Side-chain replacements in a nanobody against the thioesterase THEM4

The surface this nanobody covers on its target, the acyl-coenzyme A thioesterase THEM4 from Bacillota, centres on a helix bearing acidic, basic and hydrophobic side chains, with strands and loops alongside. Every complex described here is a model, and every binding outcome is a prediction drawn from those models, not a measurement.

Target sequence: METAYDTNHCFGCGRDNPIGLKLDMKMEGDHCVAYFTPKAEHESYGDRMHGGLTSTLLDEVMGDYVFRIAGKPAYTARLEIRFRSAIRIGETVKVEGWPEVHRGRLFIMKGKITHADGTPAAEAKAEMMLAK

Starting nanobody, 122 residues: QVQLQESGGGLVQPGGSLRLSCAASGFTISKYIMSWVRQAPGEGREWVSSIIASTGITYYDDSVKGRFTIARDNVKNTLYLLMDSLKSDDTAVYYCTTDPGRSSSGPGGGVWGQGTQVTVSS

In silico complex, binder last:
């Protein structure tokens, strides 16, 4: 267990990953929350953040929630994302994850990203399995 | 300065009950997910139960669901584990811990207690 959860070089939250997103995730009520401001390096085209990175943000907060619950990694078996609106370079967005269902090693997780005005940027549902 | 101290372990017969306590000092449990983890001799650590201390929402491993109850008292800054219908398989050292979070740096980013021994003799 100990070596399996060394996340220092995780692309999403690793502090030692030189190209990582360095998400700082914490609990706010019953949601795992991070704030993220995309930089020029995160651009897809125009001033829009890459949709793959949007997916990474959602996967990270949902997985971190399960890690906080069970003290060990959960692996994503399925990730569904609905993109609602563009996230702009330089815009700070709120990223949230929370569980919907827990059954055995399976967690059905929900996530969302919202703009500062509260309008939706993206929504997610994931099936995550606790490591044995 | 940050500490977790477990108590309440002991020797019980199968079918018996115990109440474990975990006193926290140097931090406020209400801001965290608090957990119980156990370790039997020669085995790895096994997650038992967790509670979101601010809201009271709870999670249980299937092996203890229906038999164990996790609770907290945010005023006393204390976590509890009520164990009923104890079985020999529940024999272990029980630790309380706070969530490690994946964005925490270094090994064991959370706080762990010293543990309390629970022994269920057949």
């Amino acid at each position: 267990m100990e070596t399996a959860y060394d996340t220092n070089h995780c692309f999403g939250c690793g502090r030692d990953n030189p190209i990582g997103l360095k998400l700082d995730m914490k609990m706010e009520g019953d949601h795992c929350v991070a704030y993220f401001t995309p930089k020029a390096e995160h651009e897809s085209y125009g001033d829009r953040m890459h949709g793959g990175l949007t997916s990474t943000l959602l996967d990270e907060v949902m997985g971190d929630y399960v890690f906080r619950i069970a003290g060990k990694p959960a692996y994503t078996a399925r990730l569904e994302i609905r993109f609602r609106s563009a996230i702009r370079i330089g815009e700070t967005v709120k990223v949230e994850g929370w569980p919907e269902v827990h059954r055995g090693r399976l967690f059905i997780m929900k996530g969302k990203i919202t703009h500062a005005d509260g309008t939706p940027a993206a929504e997610a549902k994931a099936e995550m399995m606790l490591a044995k | 300065q940050v500490q977790l101290q477990e108590s309440g372990g002991g020797l019980v017969q199968p079918g018996g009950s115990l109440r474990l306590s975990c006193a926290a000092s140097g931090f406020t449990i209400s801001k965290y997910i608090m957990s119980w983890v156990r370790q039997a001799p020669g085995e790895g650590r096994e997650w038992v139960s967790s509670i979101i201390a601010s809201t009271g929402i709870t999670y249980y491993d299937d092996s203890v669901k229906g038999r164990f109850t996790i609770a907290r008292d945010n005023v006393k800054n204390t976590l509890y584990l009520l164990m009923d219908s104890l079985k020999s398989d529940d024999t272990a050292v029980y630790y309380c811990t706070t969530d490690p979070g994946r964005s925490s740096s270094g090994p064991g980013g959370g706080v762990w207690g010293q543990g309390t021994q629970v022994t269920v003799s057949s």

Numbering runs sequentially along each chain and follows no antibody scheme. At the start, binder residues Ile33, Trp47, Ser50 and Tyr59 gather around Ile69 of the target helix, while Arg102 reaches from CDR3 to target Glu60, Asp64 and Phe67. Each variant is made from and compared with the incumbent, the best design so far.

1. Predicted affinity following T55A is about unchanged. Thr55, in CDR2, rests against Asp30 in a target loop, and the smaller alanine only grazes that residue. Losing the hydroxyl and a methyl group costs little, which suggests that this contact contributes little in the starting design. That design remains the incumbent.

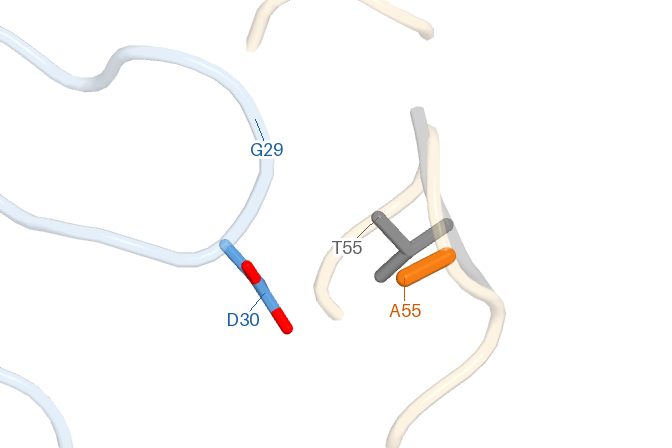
T55A beside target Gly29 and Asp30, with the old side chain in gray, the new one in orange and target residues in blue. In every panel, a dashed line is a polar contact in that particular model; the description keeps to bonds found in a majority of the models.

2. The Y59I variant is expected to bind far more weakly than the incumbent. Tyr59 of CDR2 lies against target Ile69, Pro99, His102 and Phe107, bridging the helix and the neighbouring strands. With isoleucine, the nanobody has no reliable placement on the target, so new contacts cannot be read. A short, branched side chain probably cannot span the patch that the flat ring covers. The replacement is dropped.

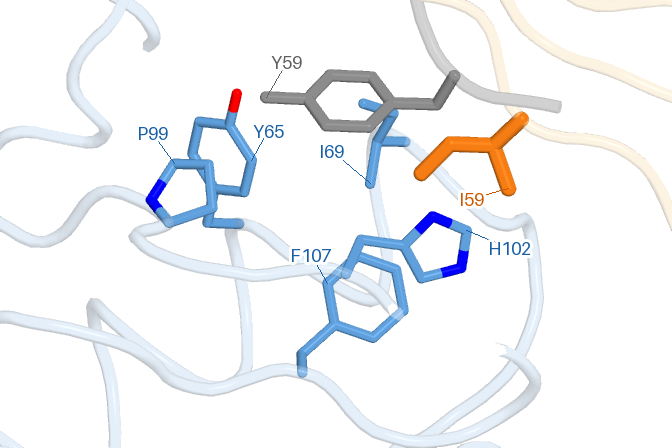
Y59I with target Tyr65, Ile69, Pro99, His102 and Phe107.

3. What Y59S does to modelled binding is reduce it sharply. Serine retains a hydroxyl but lacks the ring that meets target Ile69, Pro99, His102 and Phe107, and again the complex cannot be modelled with confidence. Neither an aliphatic side chain nor a small polar one substitutes for tyrosine, so its reach and aromatic surface appear to matter. Tyr59 stays.

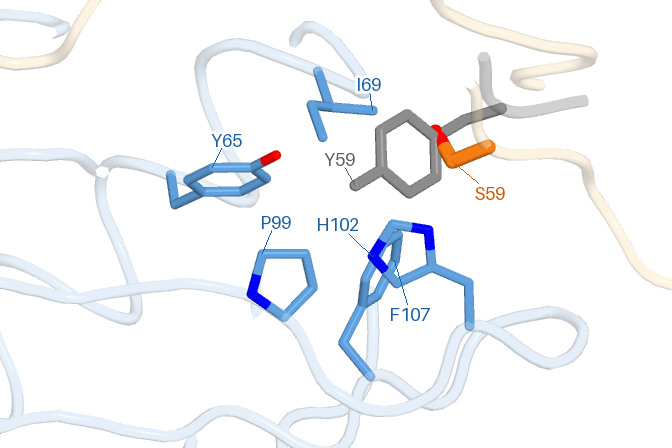
Y59S with target Tyr65, Ile69, Pro99, His102 and Phe107.

4. Computed affinity following R102G turns out about the same. In CDR3, Arg102 forms a salt bridge with target Glu60, lies against Asp64 and Phe67, and hydrogen-bonds through its backbone to Thr7 and Asp64. Glycine merely brushes target Ala4. The nanobody shifts, bringing its Pro100 onto target Ala70 and taking its Tyr59 off target Pro99. The new arrangement may compensate for the loss, or the arginine may contribute less than its contacts suggest. The incumbent stands, with Arg102.

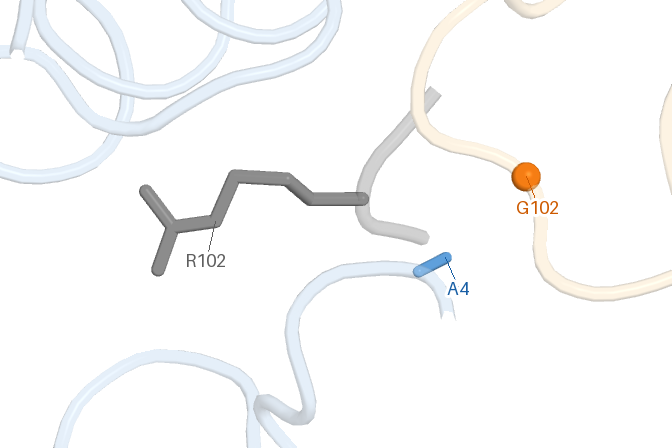
R102G near target Ala4, with the old binder laid onto the new pose.

5. The I33V variant is predicted to bind far more strongly than the incumbent. Ile33, in CDR1, touches target Met27, Tyr65, Arg68 and Ile69. Valine, one carbon smaller, keeps all of these except Tyr65. Elsewhere, binder Tyr59 gains a hydrogen bond to target Tyr65 as binder Ile52 leaves that residue, and binder Arg45 and Thr55 meet target Met1 and Gly29, respectively. Trimming the side chain while keeping it hydrophobic plausibly lets the surrounding surface seat better against the helix. This variant becomes the incumbent.

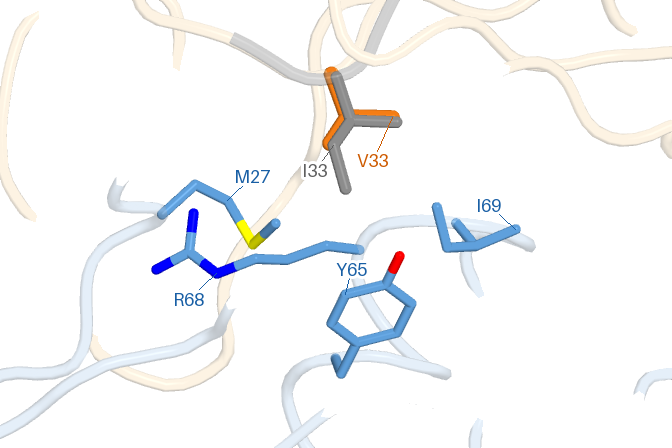
I33V among target Met27, Tyr65, Arg68 and Ile69.

6. What S54D and R102F together do to predicted binding is reduce it greatly. Ser54 of CDR2 only skims target Gly29, whereas Arg102 now forms salt bridges with target Glu60 and Asp64 and lies along Thr7, Gly63 and Phe67. The variant yields no trustworthy bound arrangement. A rigid phenyl ring may fit poorly beside the acidic part of the helix, and the new aspartate may be repelled by target Asp30, but the two effects cannot be separated. Neither replacement is kept.

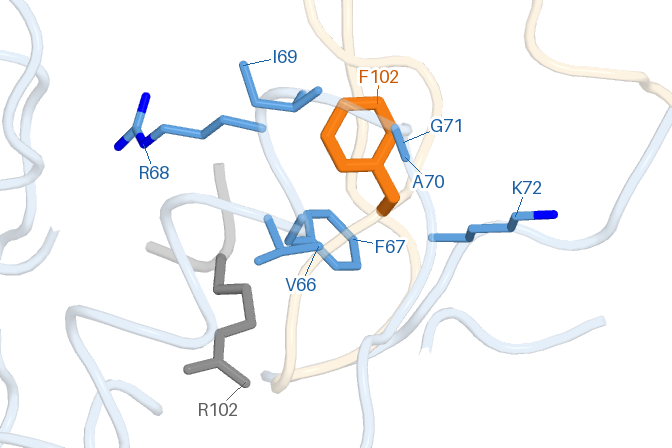
R102F with target residues Val66 through Lys72, the variant laid onto the earlier design's pose.

7. Modelled affinity following S103M comes out lower. In the incumbent, Ser103 of CDR3 sits against target Asp24, while methionine meets target Glu2 in a shifted complex. Binder Val33 and Asp99 both lose contact with target Arg68, and the Asp99 salt bridge goes too. The longer, nonpolar side chain seems to find its new partner at the expense of the hold on the helix. Ser103 is retained.

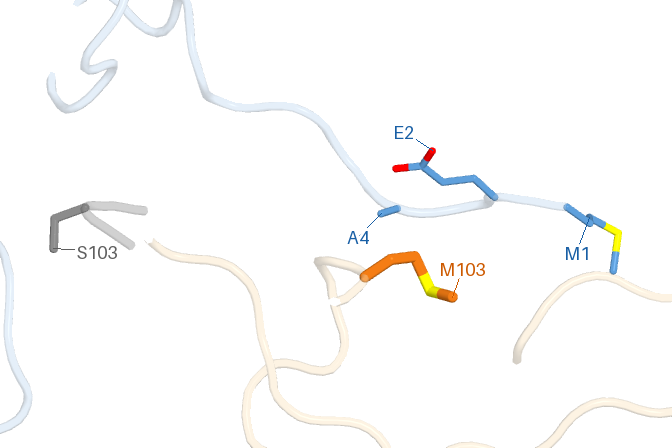
S103M near target Met1, Glu2 and Ala4, with the old binder laid onto the new pose.

8. The R102Y variant is expected to show far weaker binding than the incumbent. Tyrosine cannot reproduce the arginine's salt bridges to target Glu60 and Asp64, and the model settles on no dependable complex. Lost charge is unlikely to be the whole reason, since glycine is tolerated here in the starting design. A bulky, rigid ring is the likelier problem, which would also fit the phenylalanine in variant 6. Arg102 stays.

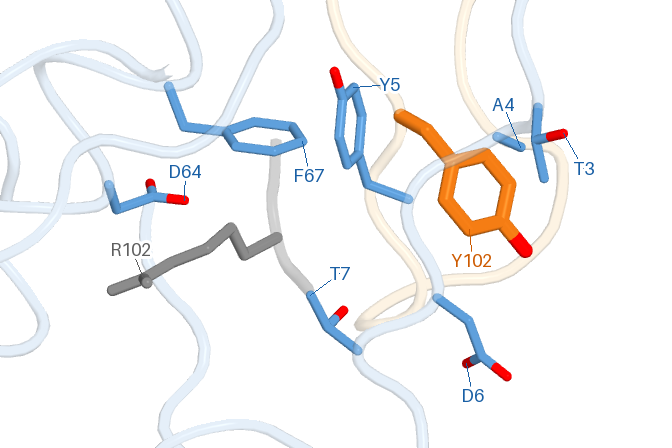
R102Y with target Thr3 through Thr7, Asp64 and Phe67, the variant laid onto the earlier design's pose.

9. What D99R does to computed binding is improve it greatly. Asp99, in CDR3, forms a salt bridge with target Arg68. Arginine gives that up but still lies against Arg68, and it also pairs with target Glu2, touches Gly71 and hydrogen-bonds to the backbone of Ala70. Binder Trp112 gains contact with target Glu2, and binder Ile52 moves from target Asp30 to Tyr65. In exchange, binder Pro100 leaves target Phe67, and binder Arg102 loses its salt bridge to Asp64. The long cationic side chain probably suits this spot because it reaches both an acidic residue and the end of the helix, where backbone carbonyls are typically free to accept hydrogen bonds. D99R joins I33V in the incumbent.

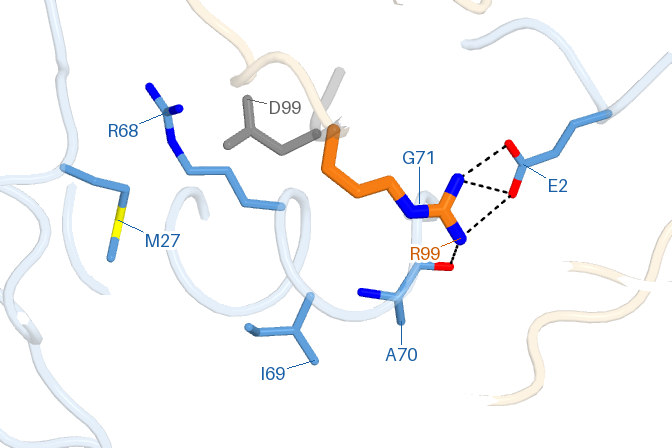
D99R with target Glu2, Met27 and Arg68 through Gly71.

10. Predicted affinity following G106T is essentially unchanged. Gly106 of CDR3 makes only glancing contact with target Asn8, and threonine finds no consistent partner. The adjacent binder Pro107 comes to rest on target Thr7 and Phe67, without evident benefit. Position 106 appears to lie at the margin of the interface, and the incumbent keeps its glycine.

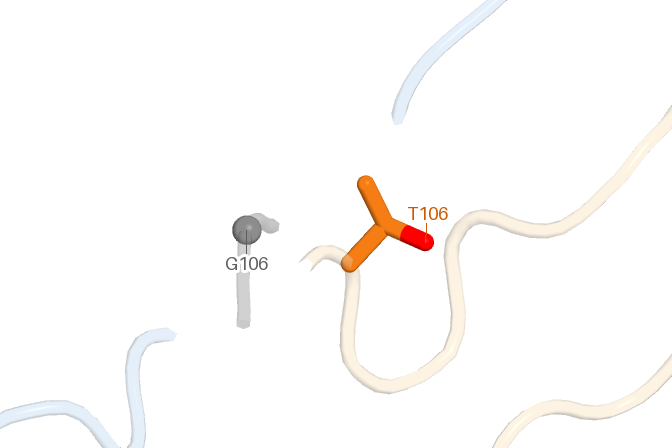
G106T, with no target residue close enough to be drawn.

11. The variant carrying I57T and P100K is predicted to bind more strongly than the incumbent. In CDR2, Ile57 presents a nonpolar side chain to target Asp30, and threonine turns that contact into a hydrogen bond. Binder Thr55 also gains a hydrogen bond and packing with Asp30, and binder Ile52 returns to it. In CDR3, position 100 only grazes target Phe67 and Arg68 as either proline or lysine. Hydroxyl groups around a carboxylate offer a plausible explanation, but removing a proline could also change how CDR3 sits, so neither replacement can take the credit alone. Both pass into the new incumbent.

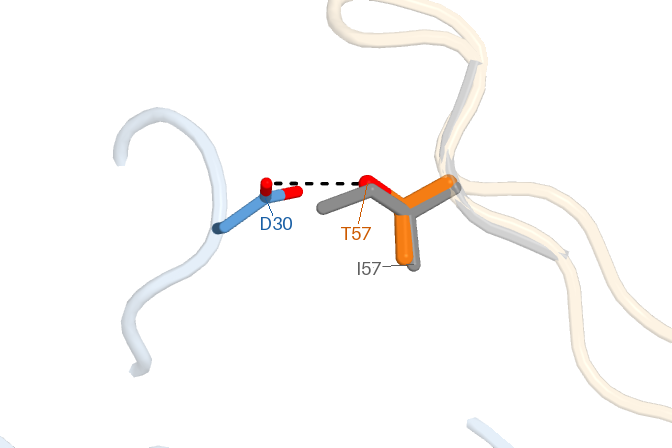
I57T beside target Asp30.

12. What S50F does to modelled binding is reduce it severely. Ser50 of CDR2 sits against target Ile69 and hydrogen-bonds to its backbone. Phenylalanine touches target Ile69 and Pro99 but cannot make that bond, and the nanobody moves. Framework Trp47 loses its own bond to the Ile69 backbone and its contact with target Ala70, while binder Arg45 leaves target Glu2. New contacts, including a bond from binder Ser35 to the Ile69 backbone, do not make up the difference. The ring probably needs more room than this site offers, and Ser50 stays.

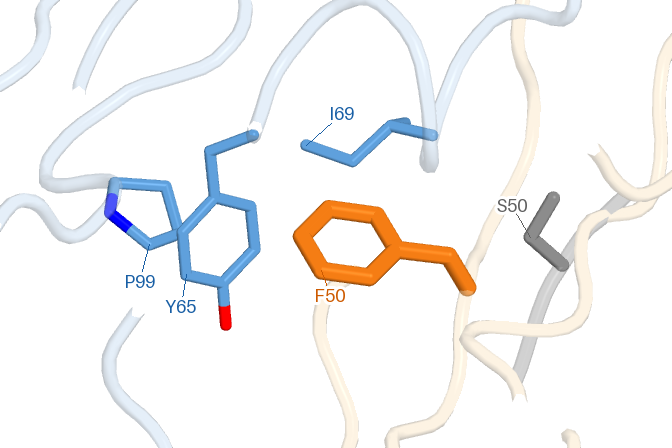
S50F with target Tyr65, Ile69 and Pro99.

13. Computed affinity following S105G stays about level. Ser105 of CDR3 hydrogen-bonds to target Asp24, whereas glycine just brushes target Asn8. The backbone of binder Gly106 gains a hydrogen bond to Asn8, so one polar contact may simply be traded for another. The incumbent is unchanged.

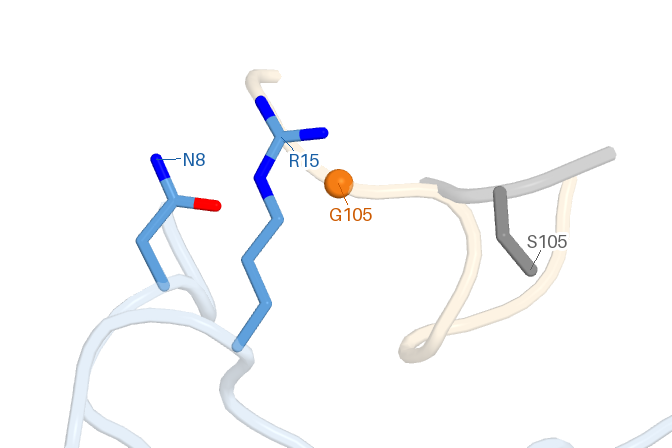
S105G near target Asn8 and Arg15, with the old binder laid onto the new pose.

14. The S50M variant is expected to bind far more weakly than the incumbent. Methionine still touches target Ile69 but lacks the serine's hydrogen bond to its backbone. Binder Val33 comes away from target Arg68 and Ile69, and binder Arg45 from target Glu2. A flexible chain thus fares poorly, as the ring does, suggesting that position 50 needs small size, a hydroxyl or both. The replacement is dropped.

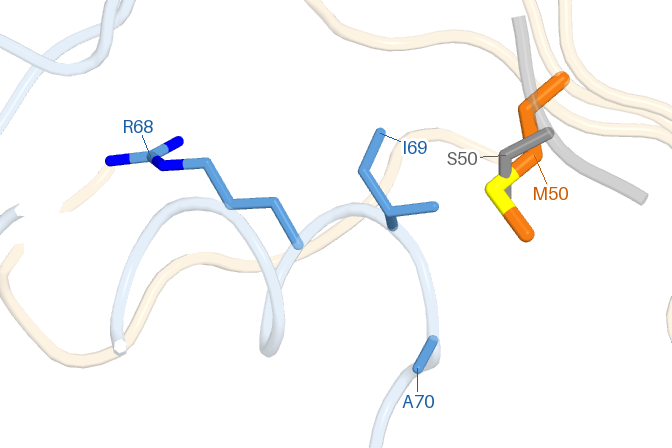
S50M with target Arg68, Ile69 and Ala70.

15. What G101L does to predicted binding is reduce it. Gly101 of CDR3 lightly touches target Asp64, Phe67 and Arg68, and leucine makes no lasting contact. Binder Lys100 gains a salt bridge to Asp64 and meets Phe67 and Arg68. However, binder Arg99 loses its contact with Arg68 and its bond to the target Ala70 backbone, and binder Arg45 leaves target Glu2. Glycine may permit a loop shape that holds Arg99 in place, and it is retained.

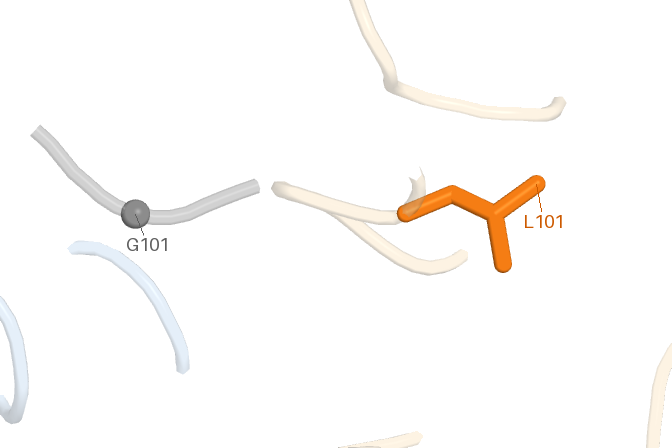
G101L, with the old binder laid onto the new pose and no target residue near enough to be drawn.

16. Modelled affinity following S35Y turns out far lower. Ser35 of CDR1 lies just within reach of target Arg68 and Ile69, while tyrosine extends onto Ala70 and Gly71. Binder Trp47 exchanges its packing against target Ile69 for Leu130, and binder Ile52 picks up Ile69. Target Glu2 loses both its contact with binder Arg45 and its salt bridge with binder Arg99. The ring likely crowds the end of the helix where Arg99 sits. The incumbent stands.

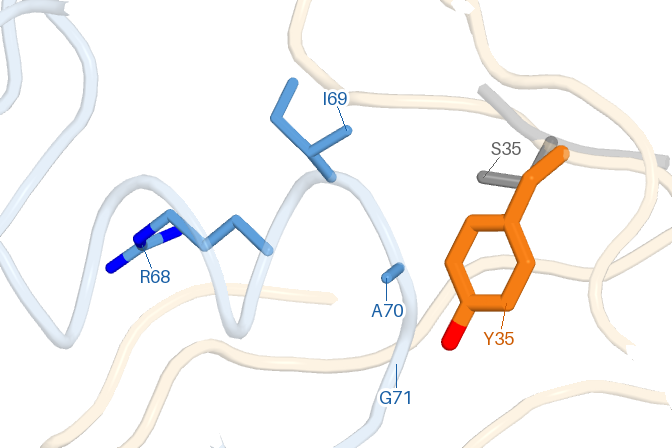
S35Y with target Arg68, Ile69, Ala70 and Gly71.

The best design overall is variant 11, which carries I33V, I57T, D99R and P100K. Its interface is modelled with confidence, and it is predicted to bind far more strongly than the starting nanobody.

Final sequence: QVQLQESGGGLVQPGGSLRLSCAASGFTISKYVMSWVRQAPGEGREWVSSIIASTGTTYYDDSVKGRFTIARDNVKNTLYLLMDSLKSDDTAVYYCTTRKGRSSSGPGGGVWGQGTQVTVSS

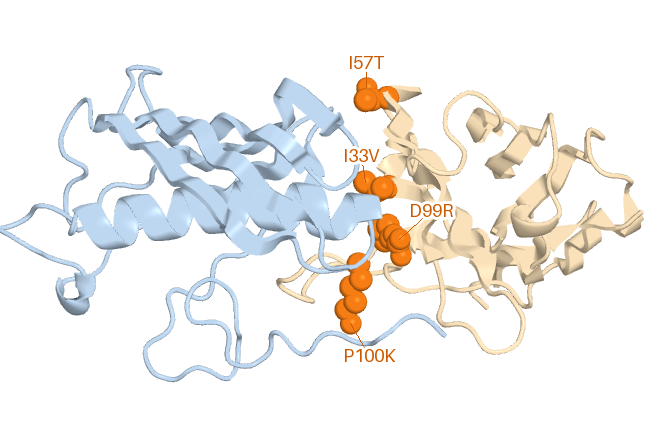
The whole final complex, with the target in pale blue, the binder in pale orange and the side chains that differ from the start as orange spheres.

Against this target, the predictions favor a close fit around Ile69 of the helix. On the binder, that means a compact hydrophobic valine at 33, Trp47 and Ser50 hydrogen-bonding to the target backbone, and an aromatic Tyr59 spanning helix and strands. Around this core, they favor arginine at 99, reaching target Glu2 and the Ala70 backbone. Threonine at 57, facing target Asp30, is supported only in combination with lysine at 100.

Binder positions 55, 105 and 106 tolerate the modest replacements tried, and position 102 accepts glycine as well as arginine, at least in the starting design. The predictions disfavor removing the ring at 59, placing an aromatic ring at 102, and putting large side chains in place of the small ones at 35, 50, 101 and 103, where added bulk tends to disturb contacts elsewhere in the interface.